User: The target is a (deoxy)nucleoside triphosphate pyrophosphohydrolase from Bacillota, and the binder is a 64-residue minibinder.

Target sequence: MKHLEVSAAILIYKDYLLCTQRGEGKYKYVSFKYEFPGGKIEPGESPKEALRRELFEEMDVDIKTENMQFFYTVNHKYPDFEVTMHSFFCPMKSDAFNLKEHIDYKWVDIDNIDSLDWAPADIPIVRELKKKGLYYSWEL

Starting binder: SEEEYLRRAEAELRALRDELRARGASRREVARALMRKQFDYIIDGYPDELFPEMKEIILALLRE

Folding the sequences together gives this model.
């Protein structure tokens, strides 16, 4: 079975989280679902380097790797592939962005984050956010 | 200078920690507040290269 390793961004501006909606794709179980933006880690990249590249490519957002803070890793098995997803808190310096692939977005606070129709692999991140809260750090 | 930014940030982070501890905040509540304050510095335009050292300052303040 194919295994993907991905990085995902919990984008934060003034206590609001930016959540993005996938368009129609190959697999119906993720089509039109909300997700934390990001993508595959390529050979030679760290998880944070991959995330910086993907955020710039997908939405014109540049977040330096030193400003990313690890939050939670999900291992999820979809019918057609497995994914290991590393999520990071990513502070945005403004609310400006330009979606290039996603079809919609929502700004939500932590109290309302579970109201969205999340892709299955993203659900454990949402649950852990509700449990731990914004700005939680395993290192502190 | 970067040193002046860090001195000011450390003083502010220390004051926030002390205020929260005086109000009975738990270690985790204090840690989360200091991390939130770090994000405020990012929004306020502090130079990005400061944040690795600022994280070490936060860790040290929490250990005191």
């Amino acid at each position: 079975m194919k295994h993907l390793e991905v990085s995902a961004a919990i984008l934060i501006y003034k206590d609001y989280l930016l959540c993005t909606q996938r368009g129609e794709g190959k697999y119906k179980y993720v089509s039109f679902k909300y997700e934390f933006p990001g993508g595959k880690i390529e050979p030679g990249e760290s998880p944070k380097e991959a995330l910086r590249r993907e955020l710039f490519e997908e939405m014109d957002v540049d977040i330096k790797t030193e400003n990313m803070q690890f939050f939670y890793t999900v291992n999820h098995k979809y019918p057609d592939f497995e994914v290991t997803m590393h999520s990071f808190f990513c502070p945005m310096k403004s609310d400006a962005f330009n979606l290039k692939e996603h079809i919609d977005y929502k700004w939500v606070d932590i109290d309302n984050i579970d109201s969205l129709d999340w892709a299955p692999a993203d659900i454990p991140i949402v649950r852990e956010l509700k449990k731990k809260g914004l700005y939680y750090s395993w290192e502190l | 200078s970067e040193e002046e930014y860090l001195r000011r940030a450390e003083a502010e982070l220390r004051a926030l920690r002390d205020e929260l501890r005086a109000r009975g905040a738990s270690r985790r509540e204090v840690a989360r507040a200091l991390m939130r304050k770090q994000f405020d510095y990012i929004i306020d335009g502090y130079p990005d290269e400061l944040f690795p050292e600022m994280k070490e300052i936060i860790l040290a303040l929490l250990r005191e």

Where does the binder sit?

Expert: Its second and third helices cover a hydrophobic patch formed by the target's Ile12, Phe89, Pro91 and Tyr135. Around it lie polar target residues, including Asp15, Lys64, Asn67 and Lys93, and a tail ending in Leu140. The structures and binding effects here, however plausible, are computed rather than measured.

User: In helix 2, the binder's Arg28 rests against the target's Tyr136 and hydrogen-bonds to it. Does the R28L candidate bind more tightly or more loosely than the start?

Expert: More loosely, by prediction. Leucine only grazes Tyr136, and the binder's Ala31 and Arg32 lose their packing on the target's tail. This position may suit a polar side chain better. The starting design remains the current lead.

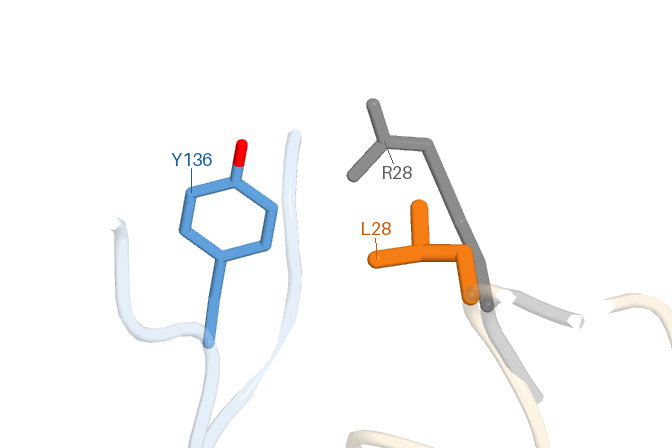
R28L beside the target's Tyr136, with the old side chain gray, the new one orange and the target blue. Dashes in these pictures mark polar contacts in a single prediction; the description keeps to bonds found in a majority of the models.

User: The binder's Ile42, in helix 2, touches the target's Asn67, Pro91 and Lys93. What is the effect of I42V?

Expert: Positive, in the predictions, so this becomes the current lead. Valine keeps Pro91 and Lys93, while the binder's Phe51 now meets Asn67. Removing a carbon may let the neighboring helix settle closer.

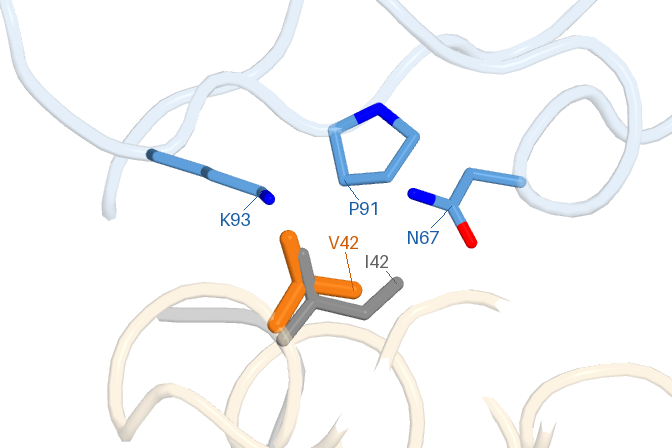
I42V with the target's Asn67, Pro91 and Lys93.

User: Tyr5, in the binder's first helix, has no steady target contact. Is binding worse or better with Y5F?

Expert: Worse, as modelled. Phenylalanine makes no lasting contact either, so the interface does not explain why losing the hydroxyl matters.

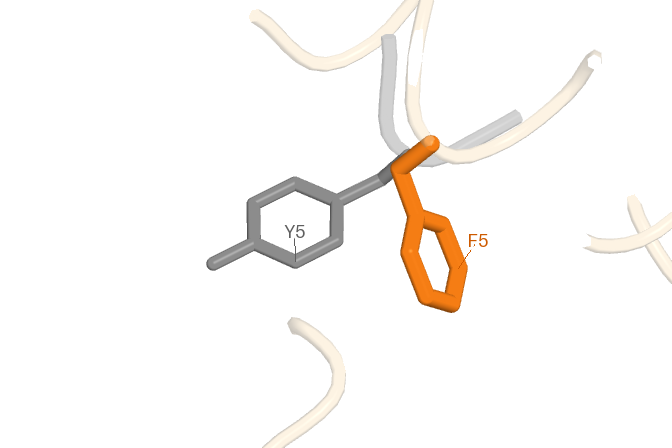
Y5F, with no target residue near enough to draw.

User: The binder's Phe51, in helix 3, lies against the target's Glu66 and Asn67. Does F51Y tighten or loosen binding?

Expert: It is predicted to loosen it greatly. No reliable bound arrangement emerges, so the new contacts are unknown. The added hydroxyl may lack room or a hydrogen-bond partner.

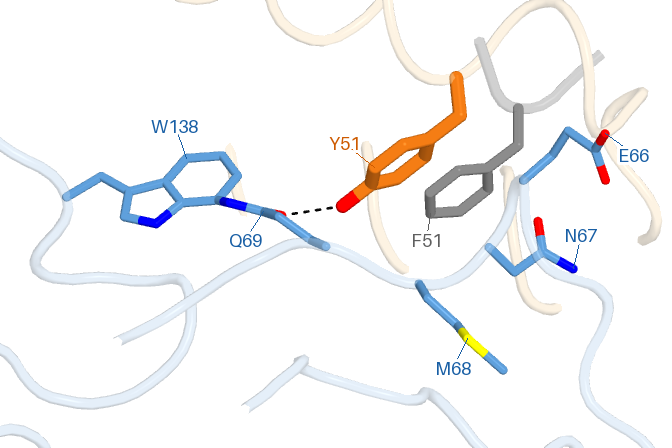
F51Y near the target's Glu66, Asn67, Gln69 and Trp138.

User: What effect does A31I have? The binder's Ala31, in helix 2, touches the target's Leu140.

Expert: A negative one, by prediction. Isoleucine reaches the target's Tyr136 and Trp138 instead. The binder's Met35 and Ile58 lose Leu140, and its Lys55 loses a salt bridge to the target's Glu139. The extra bulk probably displaces the tail.

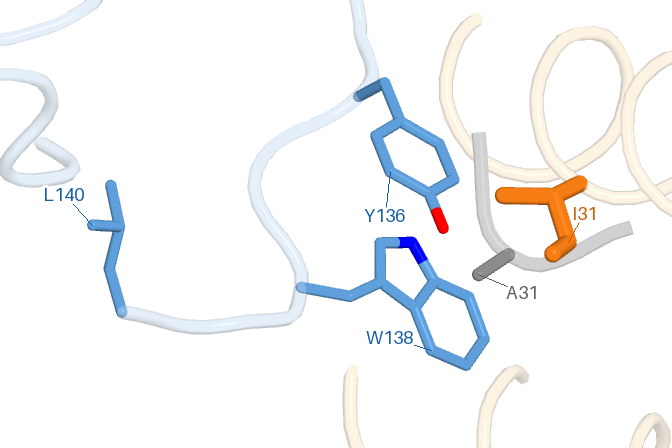
A31I among the target's Tyr136, Trp138 and Leu140.

User: Is binding worse or better with A31V+F51N? These mutations replace the alanine against the target's Leu140 and the ring against its Glu66 and Asn67.

Expert: Far worse, as computed. Val31 keeps Leu140 and Asn51 hydrogen-bonds to Asn67, but the ring's packing is gone. The binder's Ile43 and Ile58 also lose contacts, and its Lys55 nears the target's like-charged Lys48. Losing the ring is a plausible cause, though neither mutation is isolated.

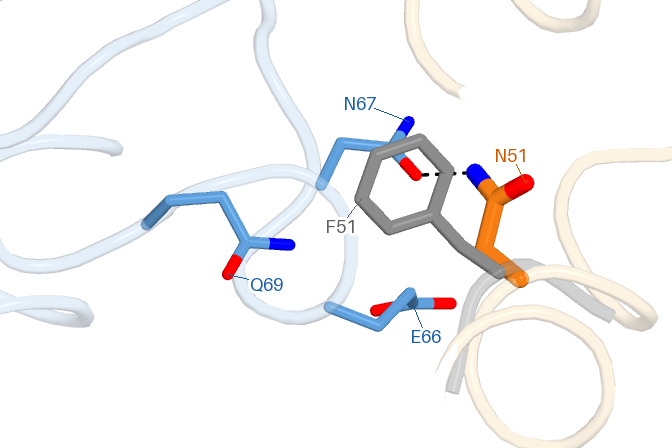
F51N with the target's Glu66, Asn67 and Gln69.

User: F51S alone swaps that same ring for serine. Does this candidate hold the target more tightly or more loosely?

Expert: Much more loosely, the predictions say, with no dependable placement on the target. Polar replacements both large and small fare badly, which suggests that the position needs phenylalanine's shape and nonpolar surface.

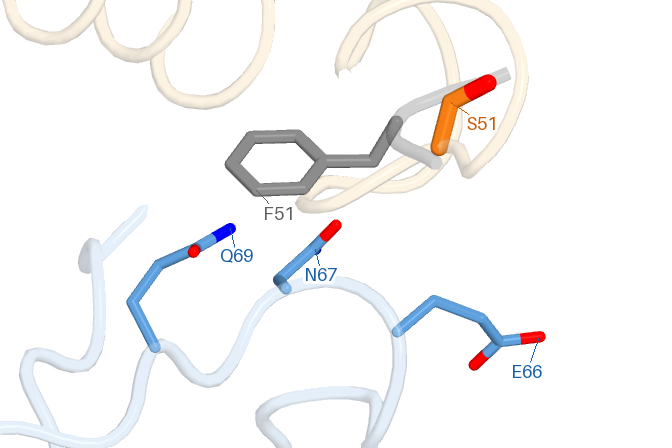
F51S laid onto the earlier design's pose, with the target's Glu66, Asn67 and Gln69.

User: In the current lead, Arg28 leans on the target's Tyr136 and Ala31 on its Leu140. What does R28E+A31G do to binding?

Expert: Positive is the prediction, and both join I42V in the current lead. Glu28 only brushes the target's Lys132 and Tyr136, and Gly31 hardly reaches Leu140, which the binder's Ile58 loses. However, the binder's Arg32 gains packing against the target's Gly133 and Tyr136, and its Arg36 against Asp15. Less bulk, or a negative charge near Lys132, may seat helix 2 better, but the credit cannot be divided.

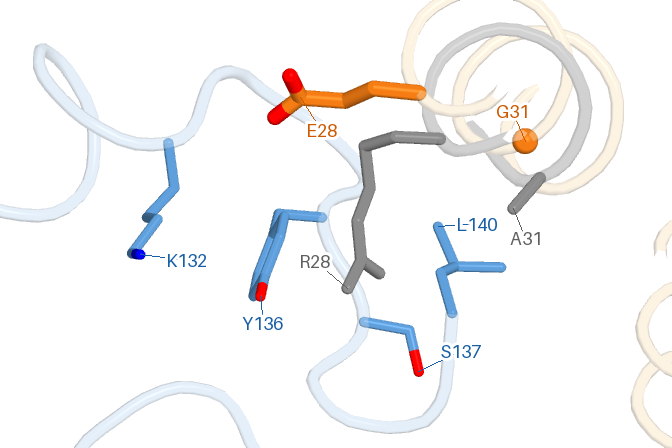
R28E+A31G with the target's Lys132, Tyr136, Ser137 and Leu140.

User: That Arg36, in helix 2, forms a salt bridge with the target's Asp15 and touches its Tyr135. Is R36Y worse or better?

Expert: Far worse in the predictions, which leave the complex uncertain. Neutral, rigid tyrosine cannot replace the charge pairing with Asp15, and that is the likely cost.

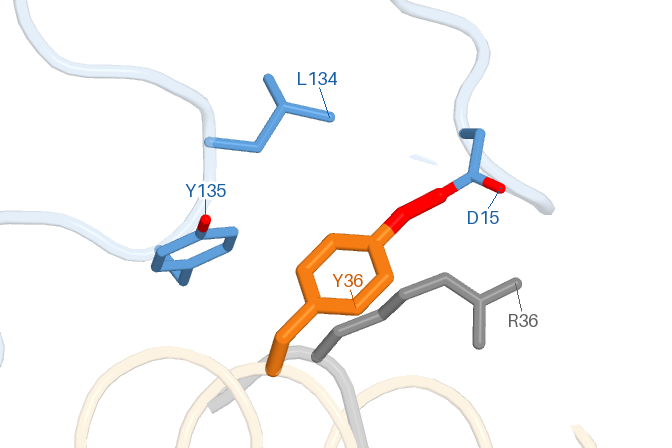
R36Y beside the target's Asp15, Leu134 and Tyr135.

User: The binder's Pro52, in helix 3, sits against the target's Glu66. Is binding tighter or looser with P52W?

Expert: Much looser, as modelled, and the binder finds no convincing position. Tryptophan may be too large here, and removing proline could also alter the local backbone.

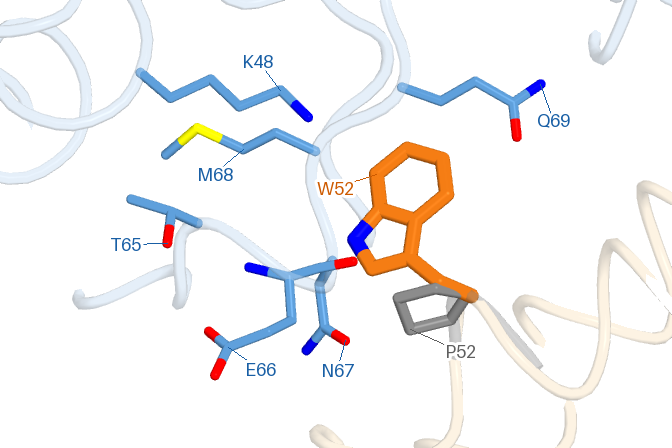
P52W laid onto the earlier design's pose, near the target's Lys48, Glu66 and Asn67.

User: Asp48, in the binder's helix 3, forms salt bridges with the target's Lys64 and Lys93 and a hydrogen bond with its Asn67. What is the effect of D48N?

Expert: Strongly negative, by prediction, with no trustworthy structure to inspect. Asparagine is nearly the same size but neutral, so the charge between those lysines is probably what matters.

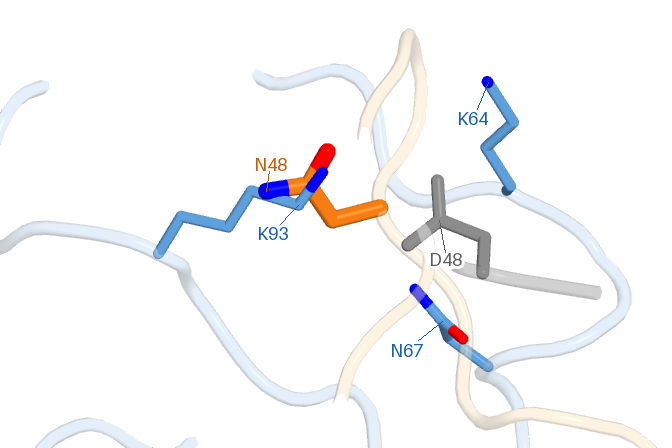
D48N laid onto the earlier design's pose, with the target's Lys64, Asn67 and Lys93.

User: Next door, the binder's Glu49 has no steady target contact. Is binding worse or better with E49Q?

Expert: Far worse, as computed. Glutamine touches the target's Glu66, but the binder's Arg32, Arg36 and Phe39 lose packing on the target's Gly133, Asp15 and Ile12, respectively. Local contacts do not explain so large a drop, though weaker attraction to the target's Lys64 may contribute.

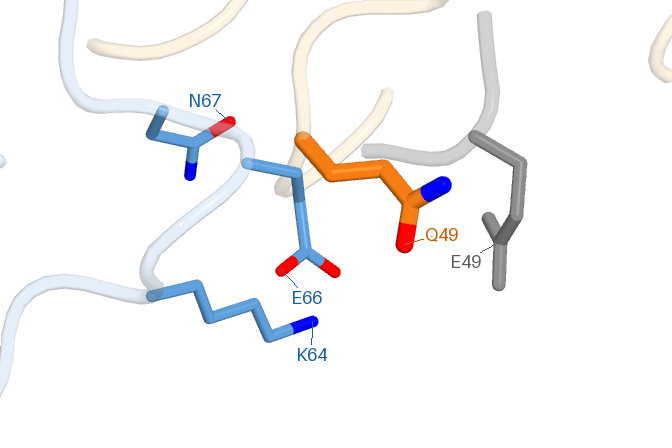
E49Q, with the old binder laid onto the new pose, near the target's Lys64, Glu66 and Asn67.

User: The binder's Phe39, in helix 2, covers the hydrophobic patch, while Asp48 pairs with the target's Lys64 and Lys93. Does F39V+D48K bind more tightly or more loosely?

Expert: Far more loosely, by prediction, and how it would dock is unclear. Valine probably leaves the patch underfilled, while lysine would face like charges. Either mutation could be responsible.

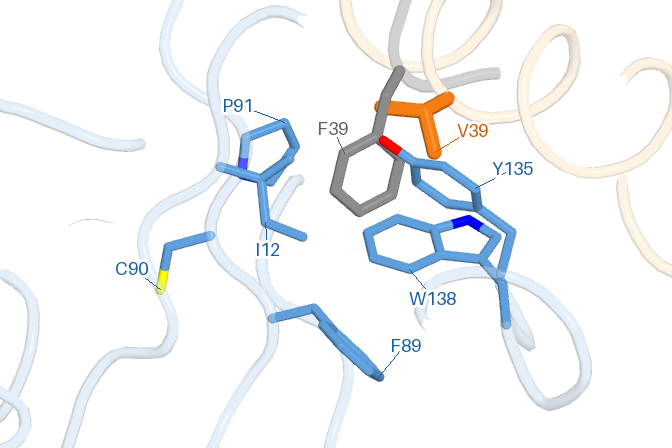
F39V with the target's Ile12, Phe89, Pro91 and Tyr135.

User: The binder's Arg32 touches the target's Gly133 and Tyr136, whereas its Glu53, in helix 3, has no steady contact. What effect does R32K+E53K have?

Expert: A neutral one, as modelled, so the current lead stays. Lys32 lies against the target's Tyr135 and Tyr136 and hydrogen-bonds to the backbone of its Lys132, while Lys53 stays clear. One long, positive side chain apparently can replace another at position 32.

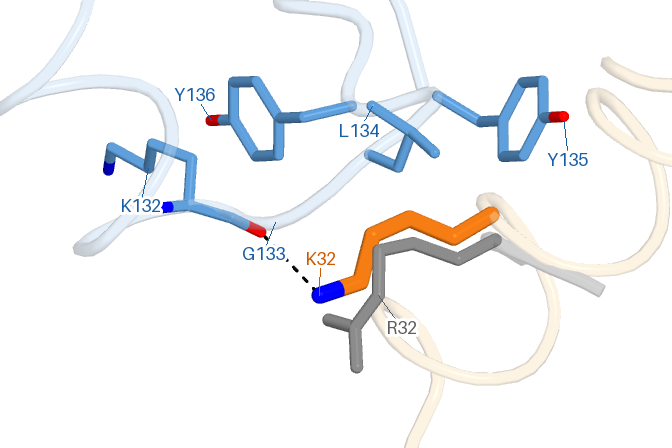
R32K beside the target's Lys132 through Tyr136.

User: The binder's Met35, in helix 2, rests on the target's Leu140. Is M35R worse or better?

Expert: Worse, in the predictions. Arginine hydrogen-bonds to the target's Gln69 and Tyr136 backbone and touches its Tyr135 and Trp138. Yet the binder's Arg27 loses its hydrogen bond to Leu140, and Arg32 loses its packing. The new bonds may not repay the cost of partly burying a charge.

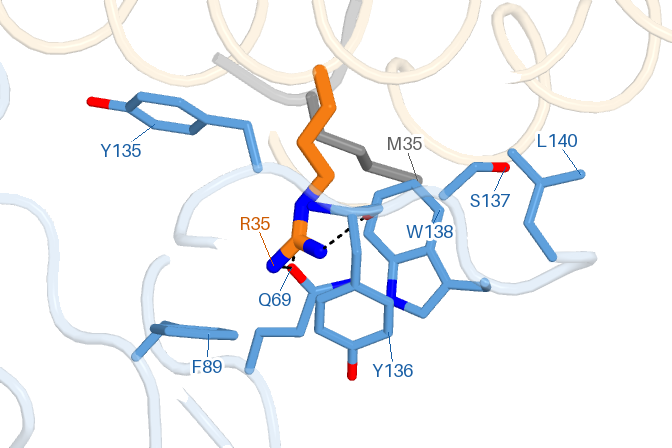
M35R among the target's Gln69, Tyr135, Tyr136, Trp138 and Leu140.

User: Ile43, in the binder's helix 2, touches the target's Tyr13. Does I43A tighten or loosen binding?

Expert: It is predicted to tighten it, and it joins the current lead. Alanine touches both Tyr13 and the target's Lys14. The binder's Gln38 gains a hydrogen bond to the target's Gln69, and the bond from Asp48 to the target's Asn67 now involves backbone. A smaller side chain may allow a closer fit, although the binder's Asp40 now nears the target's like-charged Asp15.

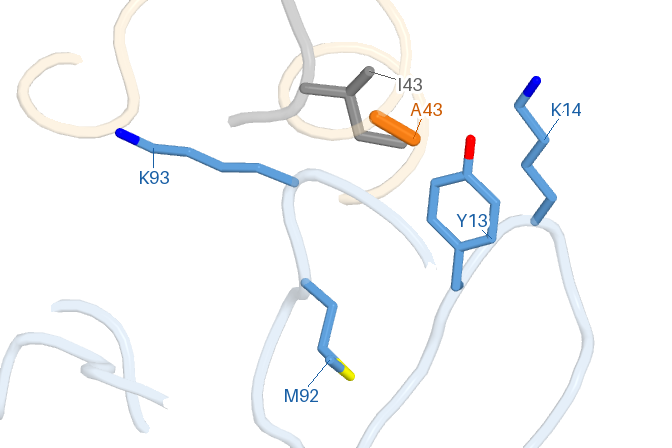
I43A with the target's Tyr13, Lys14, Met92 and Lys93.

User: The binder's Val42 touches the target's Pro91 and Lys93. Its Lys55, in helix 3, touches the target's Gln69 and pairs with Glu139. What is the effect of V42A+K55S?

Expert: Neutral, as computed, so neither is kept. Ala42 only skims the target, and Ser55 trades the salt bridge for a hydrogen bond to Gln69. The binder's Asp48 also loses its bridge to the target's Lys64. New packing by the binder's Met35 and Phe39 may offset these losses.

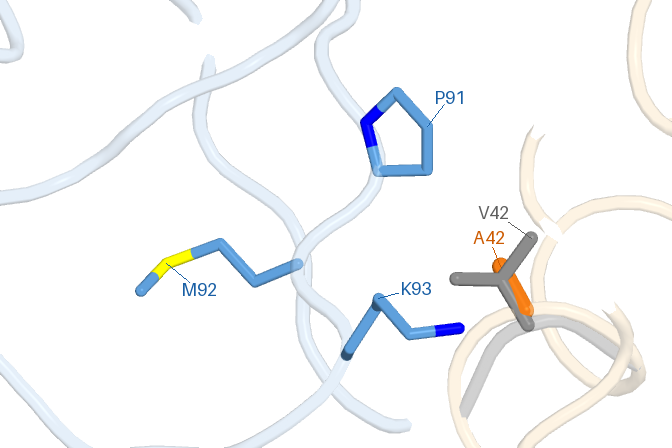
V42A with the target's Pro91, Met92 and Lys93.

User: Which design is best overall?

Expert: The one carrying R28E+A31G+I42V+I43A. It is predicted to bind far better than the start, with a confidently modelled interface.

Final binder: SEEEYLRRAEAELRALRDELRARGASREEVGRALMRKQFDYVADGYPDELFPEMKEIILALLRE

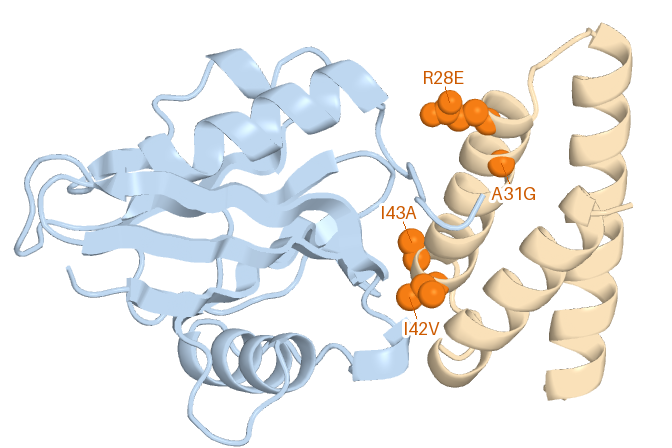
The final complex, with the target pale blue, the binder pale orange and side chains that differ from the start as orange spheres.

User: What does this target want from a binder?

Expert: The predictions favor a nonpolar center. The binder's Phe39 covers the target's Ile12, Phe89, Pro91 and Tyr135, though no candidate changes it alone. Phe51 lies against the target's Asn67, Gln69 and Pro91, and Met35 against its Leu140.

Around that center they favor complementary charges: Arg36 for the target's Asp15, Asp48 for its Lys64 and Lys93, and Glu49, which pairs with Lys64 in the final design. Binder position 32 appears to accept arginine or lysine.

Where the binder comes close, they favor compact residues: valine at 42, alanine at 43, proline at 52, and glycine at 31 together with glutamate at 28. They disfavor leucine at 28, bulk at 31 or 52, arginine at 35, polar groups at 51, and removing the charge at 36, 48 or 49.